User: The target is a DUF5405 family protein from Serratia.

Target sequence: MSYFARTAQGVACYRVDGRYLVTVKEKTYTLHEIRQAEMENVVVIALYSDPLELVSDLINHSLRRKKVNDIAGLIEETQRLANLCRSFIDGGKRAD

Starting binder: SERRERVAERLLEAYLRARDARLDENPAGGLADHYLRAALMARLLIIEPTPERRRKVEEAIRWFEENGPEEDAEILREL

Co-folded model of the target and the binder:
């Protein structure tokens, strides 16, 4: 599940899979991990200029955390996560 | 629709390129890196079977025949 929101300062925020927060400011993409369900403990993983590198690290991080270790599981999980990341990759399109 | 499929496909291709580059720089990469690359190759083949994508899956099959569990090579062959 993923969500889109903006901060009071207009920074685009995407919550991905209940575990990650992606923020976009001026062409810089920041990947955060949400360590607590209440979002009180959000920790920066890395910053990126290329959002595709962010997607790669997000998928790697999730697969390691969930210990997905079989071919069929990896095929399904990588597709699912890529689909969840589509919204911030399409960020050049008009918002409704 | 076709637009949504193209975006997801582009993301998977970029992820595969990053995975390939990692293994080229670290050929002794672990079993997990080979599993991830094979899964990405397989997903791309499922989305659209092209000769290049078939070739990449065949490379993964050979790797598992030599290094990994034979069951995983069988899963890839059935694509």
């Amino acid at each position: 599940m993923s969500y889109f929101a903006r901060t009071a300062q207009g920074v685009a925020c995407y919550r991905v899979d209940g575990r990650y927060l992606v923020t976009v400011k001026e062409k810089t993409y920041t990947l955060h991990e949400i360590r607590q369900a209440e979002m009180e403990n959000v920790v920066v993983i890395a910053l990126y200029s290329d959002p595709l590198e962010l997607v790669s690290d997000l998928i790697n991080h999730s697969l390691r955390r969930k210990k997905v270790n079989d071919i069929a599981g990896l095929i399904e999980e990588t597709q699912r996560l890529a689909n969840l990341c589509r919204s911030f990759i399409d960020g050049g399109k008009r918002a409704d | 629709s076709e637009r949504r499929e193209r975006v997801a496909e582009r993301l998977l291709e970029a992820y595969l390129r990053a995975r390939d580059a990692r293994l080229d720089e670290n050929p002794a990469g672990g079993l997990a890196d080979h599993y991830l690359r094979a899964a990405l190759m397989a997903r791309l083949l499922i989305i659209e079977p092209t000769p290049e994508r078939r070739r990449k899956v065949e490379e993964a099959i050979r790797w598992f025949e030599e290094n990994g569990p034979e069951e995983d090579a069988e899963i890839l062959r059935e694509l």

Model: All structures and outcomes here are computed predictions, untested by experiment.

User: The starting binder is the template for R4N and F64W. Its Arg4 lies against the target's Arg86, with a backbone hydrogen bond, and its Phe64 touches target Ile71. How does this design stack up on binding?

Model: It is predicted to fall behind the template, and it has no reliable placement on the target. Asparagine removes a positive charge near target Arg86, but any benefit may be outweighed by lost packing or the bulkier tryptophan.

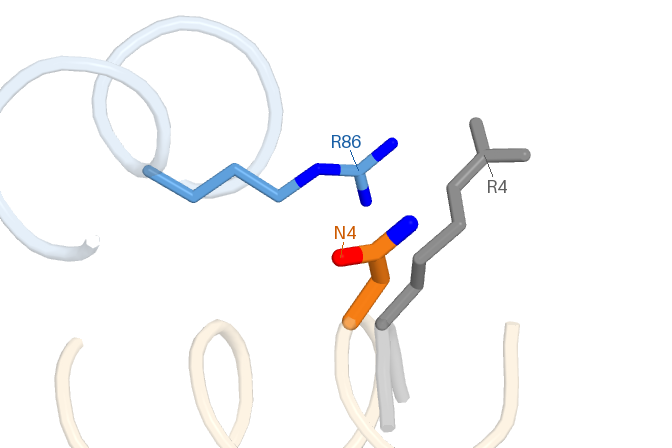
R4N is shown near target Arg86, with the old side chain gray, the new one orange and the target blue. In every panel, a dashed line is a polar contact in that particular model; the text follows the consensus of the predictions, so the two can differ.

User: In the binder, Val7 touches target Arg86, Tyr35 touches Ile71 and Leu74, and Asp72 touches Ile71. Does a design with V7L, Y35F and D72S retain less affinity than the template?

Model: Yes, its predicted affinity is far lower, and its position is uncertain. Two changes border target Ile71 and may disturb that patch, though none is tested alone.

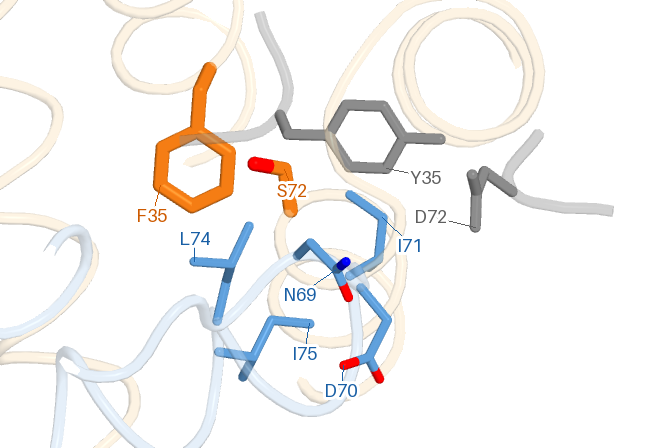
Y35F and D72S are overlaid on the earlier pose near target Ile71 and Leu74.

User: Binder Tyr15, in helix 1, rests on target Ser56, Ile59 and Asn60 and hydrogen-bonds to Asn60. Is Y15K worse at binding than the template?

Model: Yes, it is predicted to be worse, with no dependable arrangement. A charged lysine may be poorly suited to the surface around the target's hydrophobic Ile59.

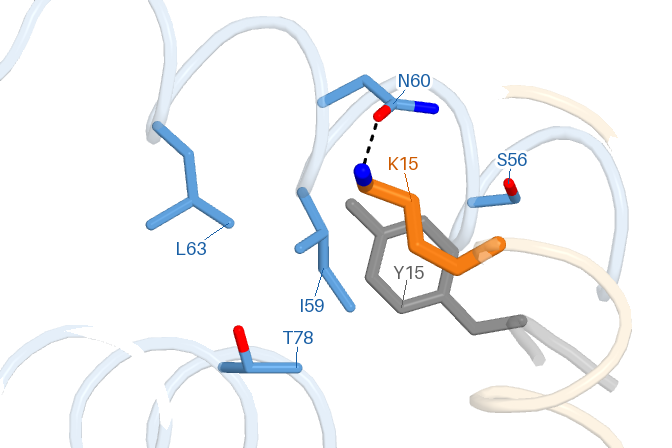
Y15K is shown with target Ser56, Ile59 and Asn60.

User: Binder Leu36, in helix 2, touches target Leu63. How does L36I compare with the template?

Model: It comes out ahead in predicted binding and becomes the template. Ile36 still touches target Leu63. Binder Asp33 gains a salt bridge to target Arg64, and binder Tyr15 a hydrogen bond to the backbone of target Asn60. Branching closer to the backbone may seat the helix better, even though binder Arg19 nears the like-charged Arg64 and binder Leu11 loses target Ala82.

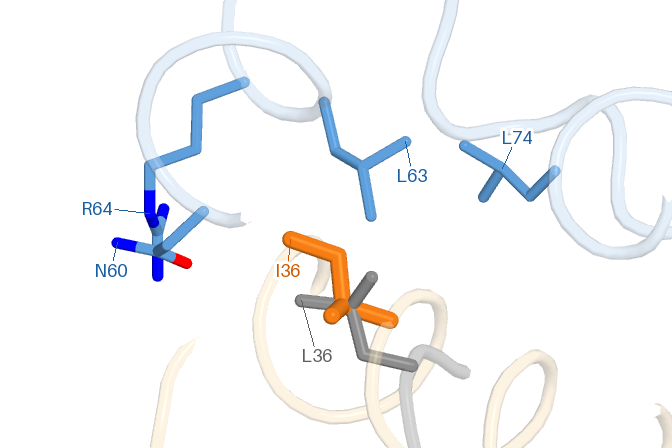
L36I is shown with target Leu63 and Arg64.

User: Next come L11F, Y15A and R43F. Binder Leu11 touches target Val55, Cys85 and Ile89, Tyr15 bonds to target Asn60, and Arg43 touches target Ile75 and Gln79, bonding to the Ile75 backbone. Is less affinity retained?

Model: Yes, much less is predicted. The binder sits differently, with Phe43 on target Thr78 and Gln79, while Phe11 and Ala15 make no lasting contact. Lost hydrogen bonds and crowding at position 11 could both contribute.

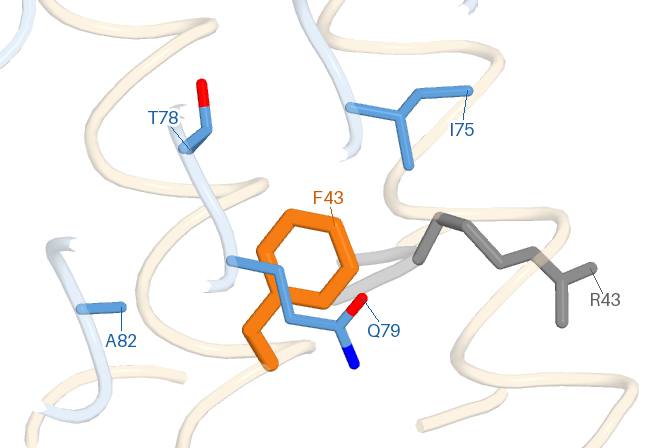
R43F is shown near target Thr78 and Gln79, with the old binder overlaid on the new pose.

User: Binder Ala32 touches target Val68, and binder Ala39 lies against target Leu74 and Ile75. Is the design with A32S and A39V worse at binding?

Model: Yes, far worse in the prediction, which cannot place it confidently. Valine may crowd a tight fit, or polar serine may suit Val68 poorly.

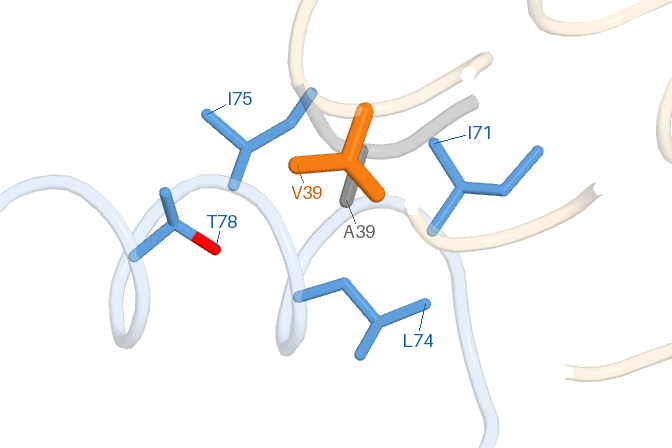
A39V is shown with target Leu74 and Ile75.

User: Binder Leu12 meets target Thr78 and Ala82, and binder Ile36 meets target Leu63. How do L12Y and I36V together stack up?

Model: Modelled binding falls far behind the template's, and the new contacts are uncertain. Tyrosine may be too large for its site, or valine too short to reach Leu63.

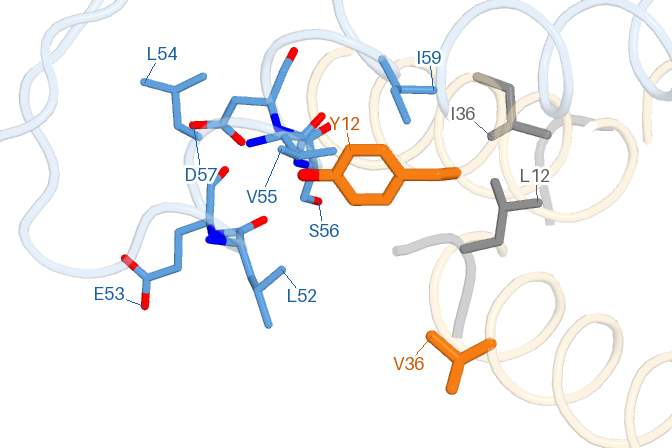
L12Y and I36V are overlaid on the earlier pose, with target Leu52, Val55 and Ile59 drawn.

User: Gly29, in a binder loop, makes no lasting contact, while Tyr35 covers target Val68, Asn69, Ile71 and Leu74. Do G29S and Y35A leave less affinity?

Model: Yes, far less is expected, and no clear pose emerges. Losing the ring's broad packing is a likely cause, although serine could also restrict the loop.

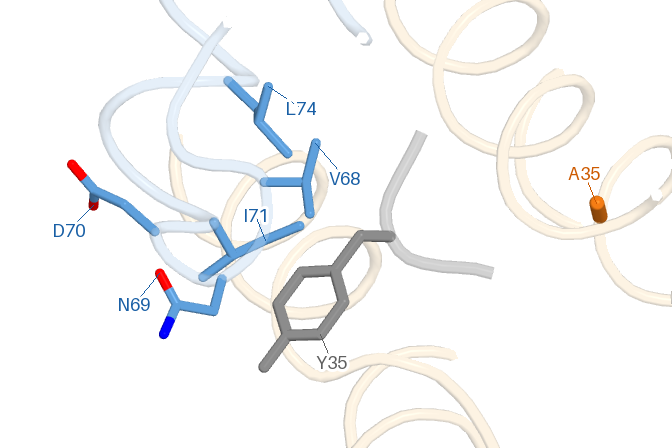
Y35A is overlaid on the earlier pose near target Val68, Asn69, Ile71 and Leu74.

User: Binder Tyr15 bonds to target Asn60, Arg19 sits near target Arg64, and Ile36 touches target Leu63. Is binding worse with Y15W, R19E and I36Y?

Model: Yes, computed binding is worse. Trp15 touches target Ile59, Leu63 and Thr78, Glu19 hydrogen-bonds to target Asn60, and Tyr36 reaches target Leu63, Arg64 and Leu74. These plausible contacts do not explain the decline.

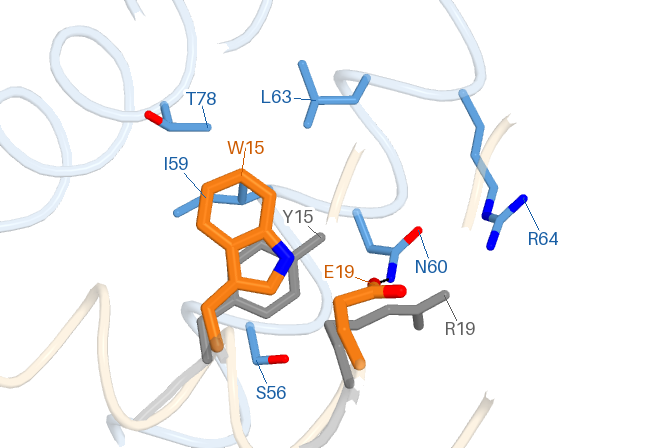
Y15W and R19E are shown with target Ile59, Asn60, Leu63 and Arg64.

User: V7I, Y15I and D72N alter binder residues that touch target Arg86, the Asn60 region and Ile71, respectively. Where does this design stand against the template?

Model: Far behind on predicted binding, without a trustworthy placement. Isoleucine cannot make the tyrosine's side-chain hydrogen bonds, but the other changes may matter as much.

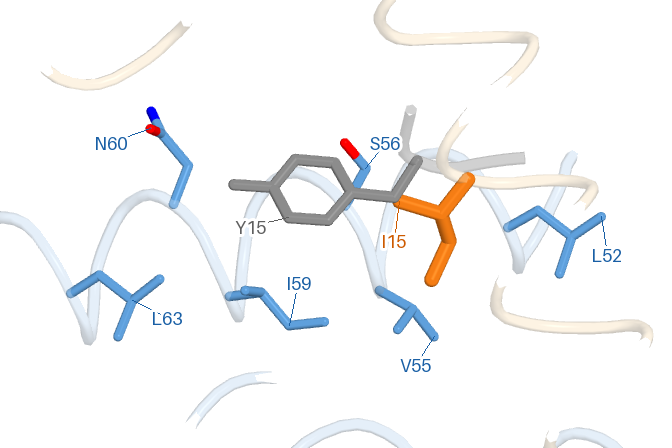
Y15I is shown with target Ser56, Ile59 and Asn60.

User: Binder Leu12 touches target Thr78 and Ala82, Arg19 is near target Arg64, and Arg43 lies along target Ile75 and Gln79. Is less affinity retained with L12S, R19D and R43A?

Model: Yes, predicted affinity drops sharply, and the pose is unresolved. Shortening residues 12 and 43 probably removes more packing than a favorable charge at 19 could repay.

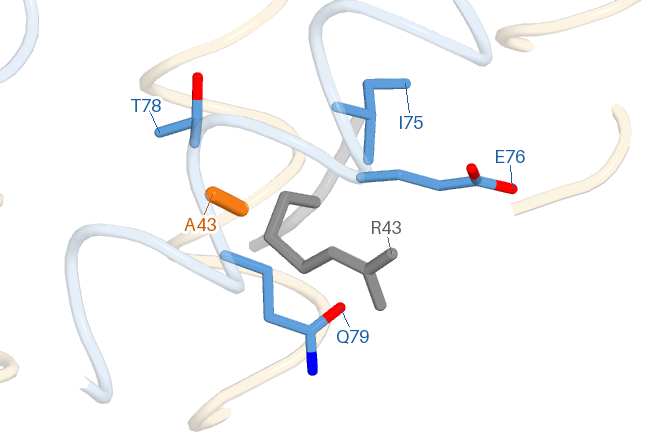
R43A is shown with target Ile75, Glu76, Thr78 and Gln79.

User: Binder Ala39 sits against target Leu74 and Ile75. Is A39M alone worse at binding?

Model: Yes, it is predicted to be much worse, with no reliable docking position. Methionine matches the hydrophobic surroundings, so size is the likely problem, which also fits the earlier design containing A39V.

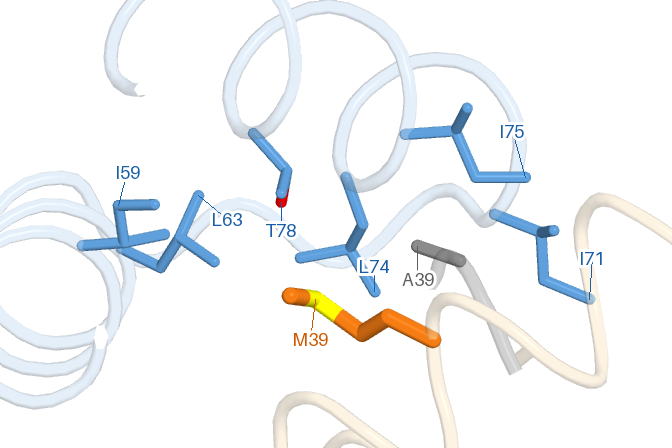
A39M is shown with target Leu74, Ile75 and Thr78.

User: Binder Arg4 touches target Arg86, Ala38 grazes target Ile71, and Arg43 bonds to target Ile75. How does a design with R4Y, A38D and R43Y compare?

Model: It trails far behind in modelled binding, and its contacts are uncertain. A charge beside hydrophobic Ile71 could be costly, as could losing either arginine.

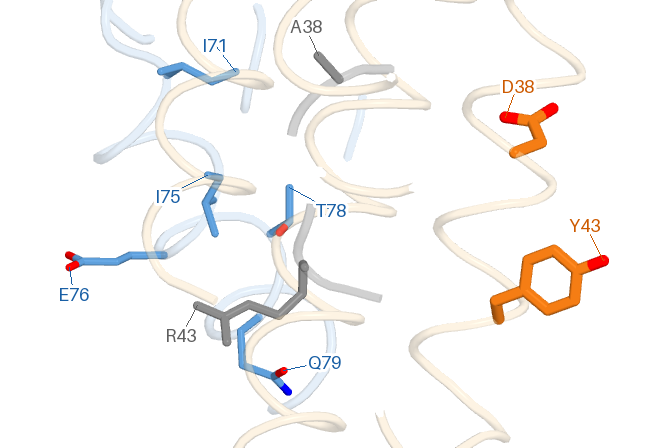
R43Y and A38D are overlaid on the earlier pose near target Ile71, Ile75 and Gln79.

User: Binder Arg43 contacts target Ile75 and Gln79, while binder Ile46 only brushes Ile75. Do R43Y and I46G leave less affinity?

Model: Yes, far less by prediction, with no settled pose. Tyrosine may not reproduce arginine's hydrogen bond, and glycine may destabilize helix 2.

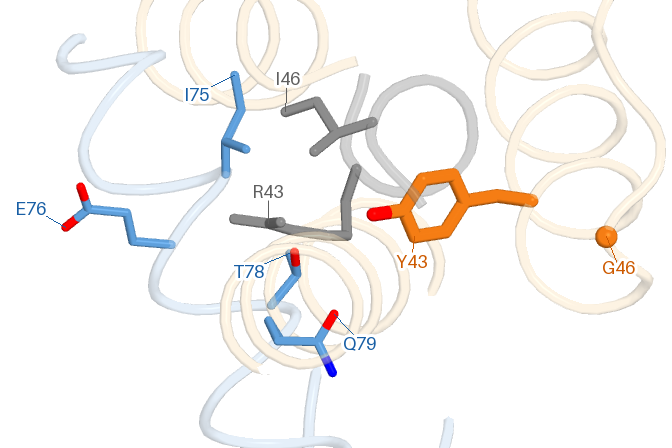
R43Y and I46G are overlaid on the earlier pose near target Ile75 and Gln79.

User: Binder Val7 rests on target Arg86. Is V7Y worse at binding than the template?

Model: Yes, computed binding is far worse, and the binder cannot be placed reliably. This spot on helix 1 probably lacks room for a ring.

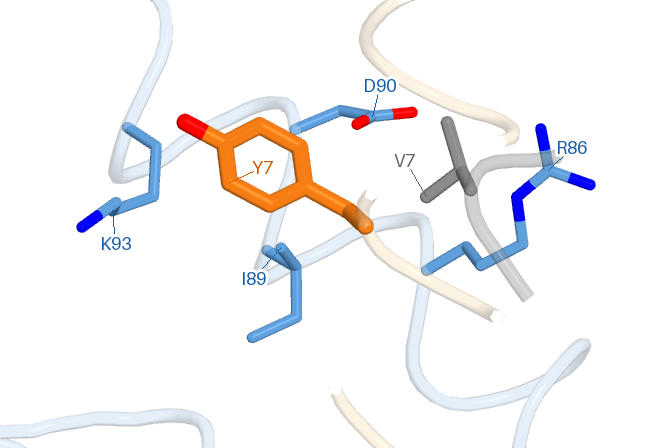
V7Y is shown with target Arg86, Ile89 and Asp90.

User: Binder Tyr15 covers target Ser56, Ile59 and Asn60, while Glu74, in binder helix 4, has no stable contact. How do Y15S and E74R stack up?

Model: This design is ahead in predicted binding and becomes the template. Ser15 has a backbone hydrogen bond with target Asn60, and Arg74 makes no lasting contact. Binder Leu31, Ile36 and Arg43 gain packing on target Val68, Arg64 and Thr78, respectively. The smaller serine may let helix 2 settle closer, but the charge reversal could also contribute.

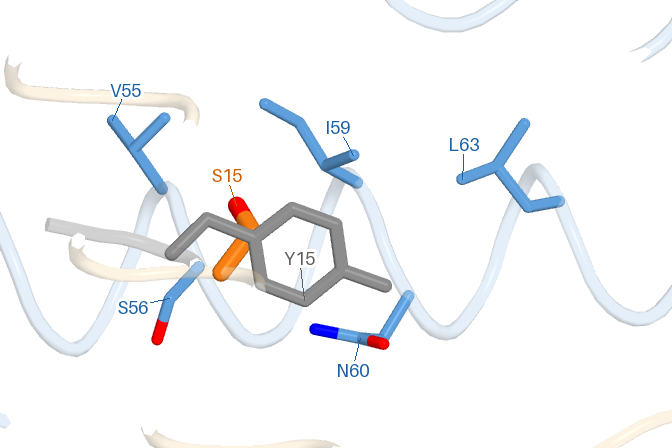
Y15S is shown with target Ser56, Ile59 and Asn60.

User: Binder Leu11 now touches target Val55, Ala82, Cys85 and Ile89, Ala32 skims target Arg64 and Val68, and Ile47 skims target Gln79. Is less affinity retained with L11V, A32G and I47F?

Model: Yes, less is predicted. Val11 keeps only target Val55 and Ala82, and neither Gly32 nor Phe47 holds a contact. Binder Arg43 trades its bonds to target Ile75 and Glu76 for one to Gln79. Valine's shorter reach may be part of the cost.

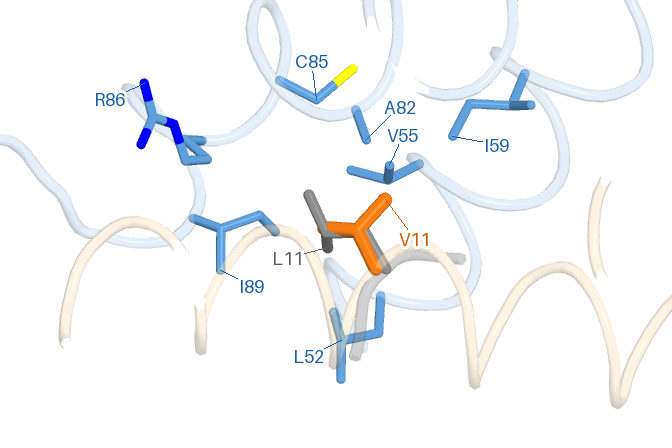
L11V is shown with target Val55, Ala82, Cys85 and Ile89.

User: Binder Arg19 hydrogen-bonds to target Asn60 near Arg64, loop residue Pro69 has no lasting contact, and binder Ile75 touches target Ile71. Is binding worse with R19I, P69K and I75V?

Model: No, it is predicted to be better, and these changes are kept. Ile19 only grazes target Asn60 and Arg64, Lys69 holds no contact, and Val75 touches both target Ile71 and Ala72. Reduced repulsion from Arg64 or a closer fit of helix 4 may explain the gain.

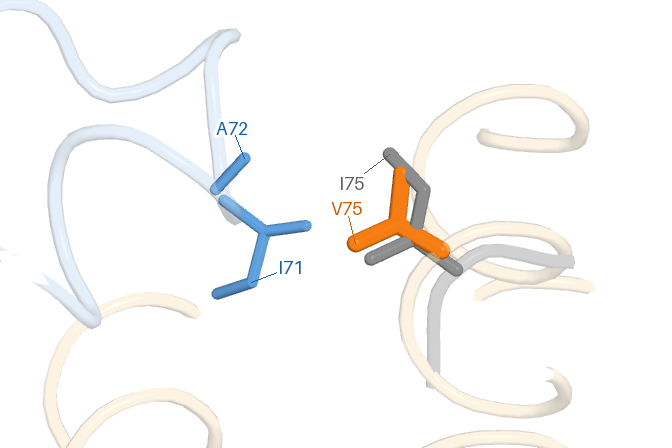
Binder change I75V is shown with target Ile71 and Ala72.

User: Which design is best overall?

Model: The one carrying Y15S, R19I, L36I, P69K, E74R and I75V. It has a confidently modelled interface and is predicted to bind far better than the start.

Its sequence: SERRERVAERLLEASLRAIDARLDENPAGGLADHYIRAALMARLLIIEPTPERRRKVEEAIRWFEENGKEEDARVLREL

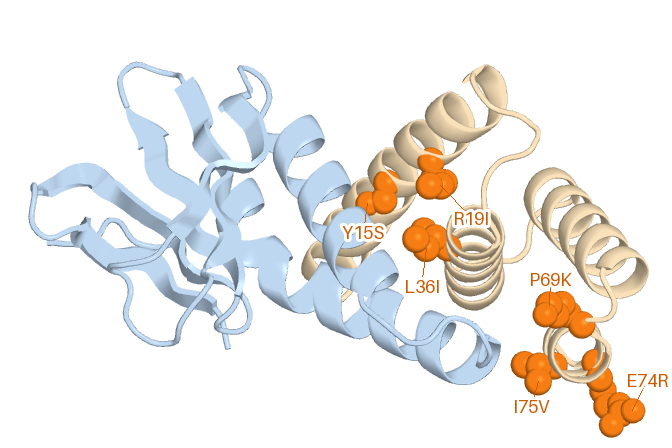
The final complex is shown with the target pale blue, the binder pale orange and the changed side chains as orange spheres.

User: What does this target want from a binder?

Model: The predictions favor closely fitted hydrophobic packing. On binder helix 1, that means aliphatic Val7, Leu11 and Leu12 against the target surface formed by Val55, Thr78, Ala82, Cys85, Arg86 and Ile89. On helix 2, they favor aromatic Tyr35 across target Val68, Ile71 and Leu74, branched Ile36 on target Leu63, and small Ala39 against target Leu74 and Ile75. Binder Phe64, Asp72, Val75 and Leu76 surround target Ile71.

They also favor complementary charges, pairing binder Asp33 with target Arg64 and binder Arg43 with target Glu76. Serine at binder position 15 and an uncharged residue at 19 look useful, though both arrive alongside other changes.

The clearest things to avoid in the binder are bulk at 7 or 39 and lysine at 15. Combined changes also argue against replacing Leu11, Leu12, Tyr35 or Arg43.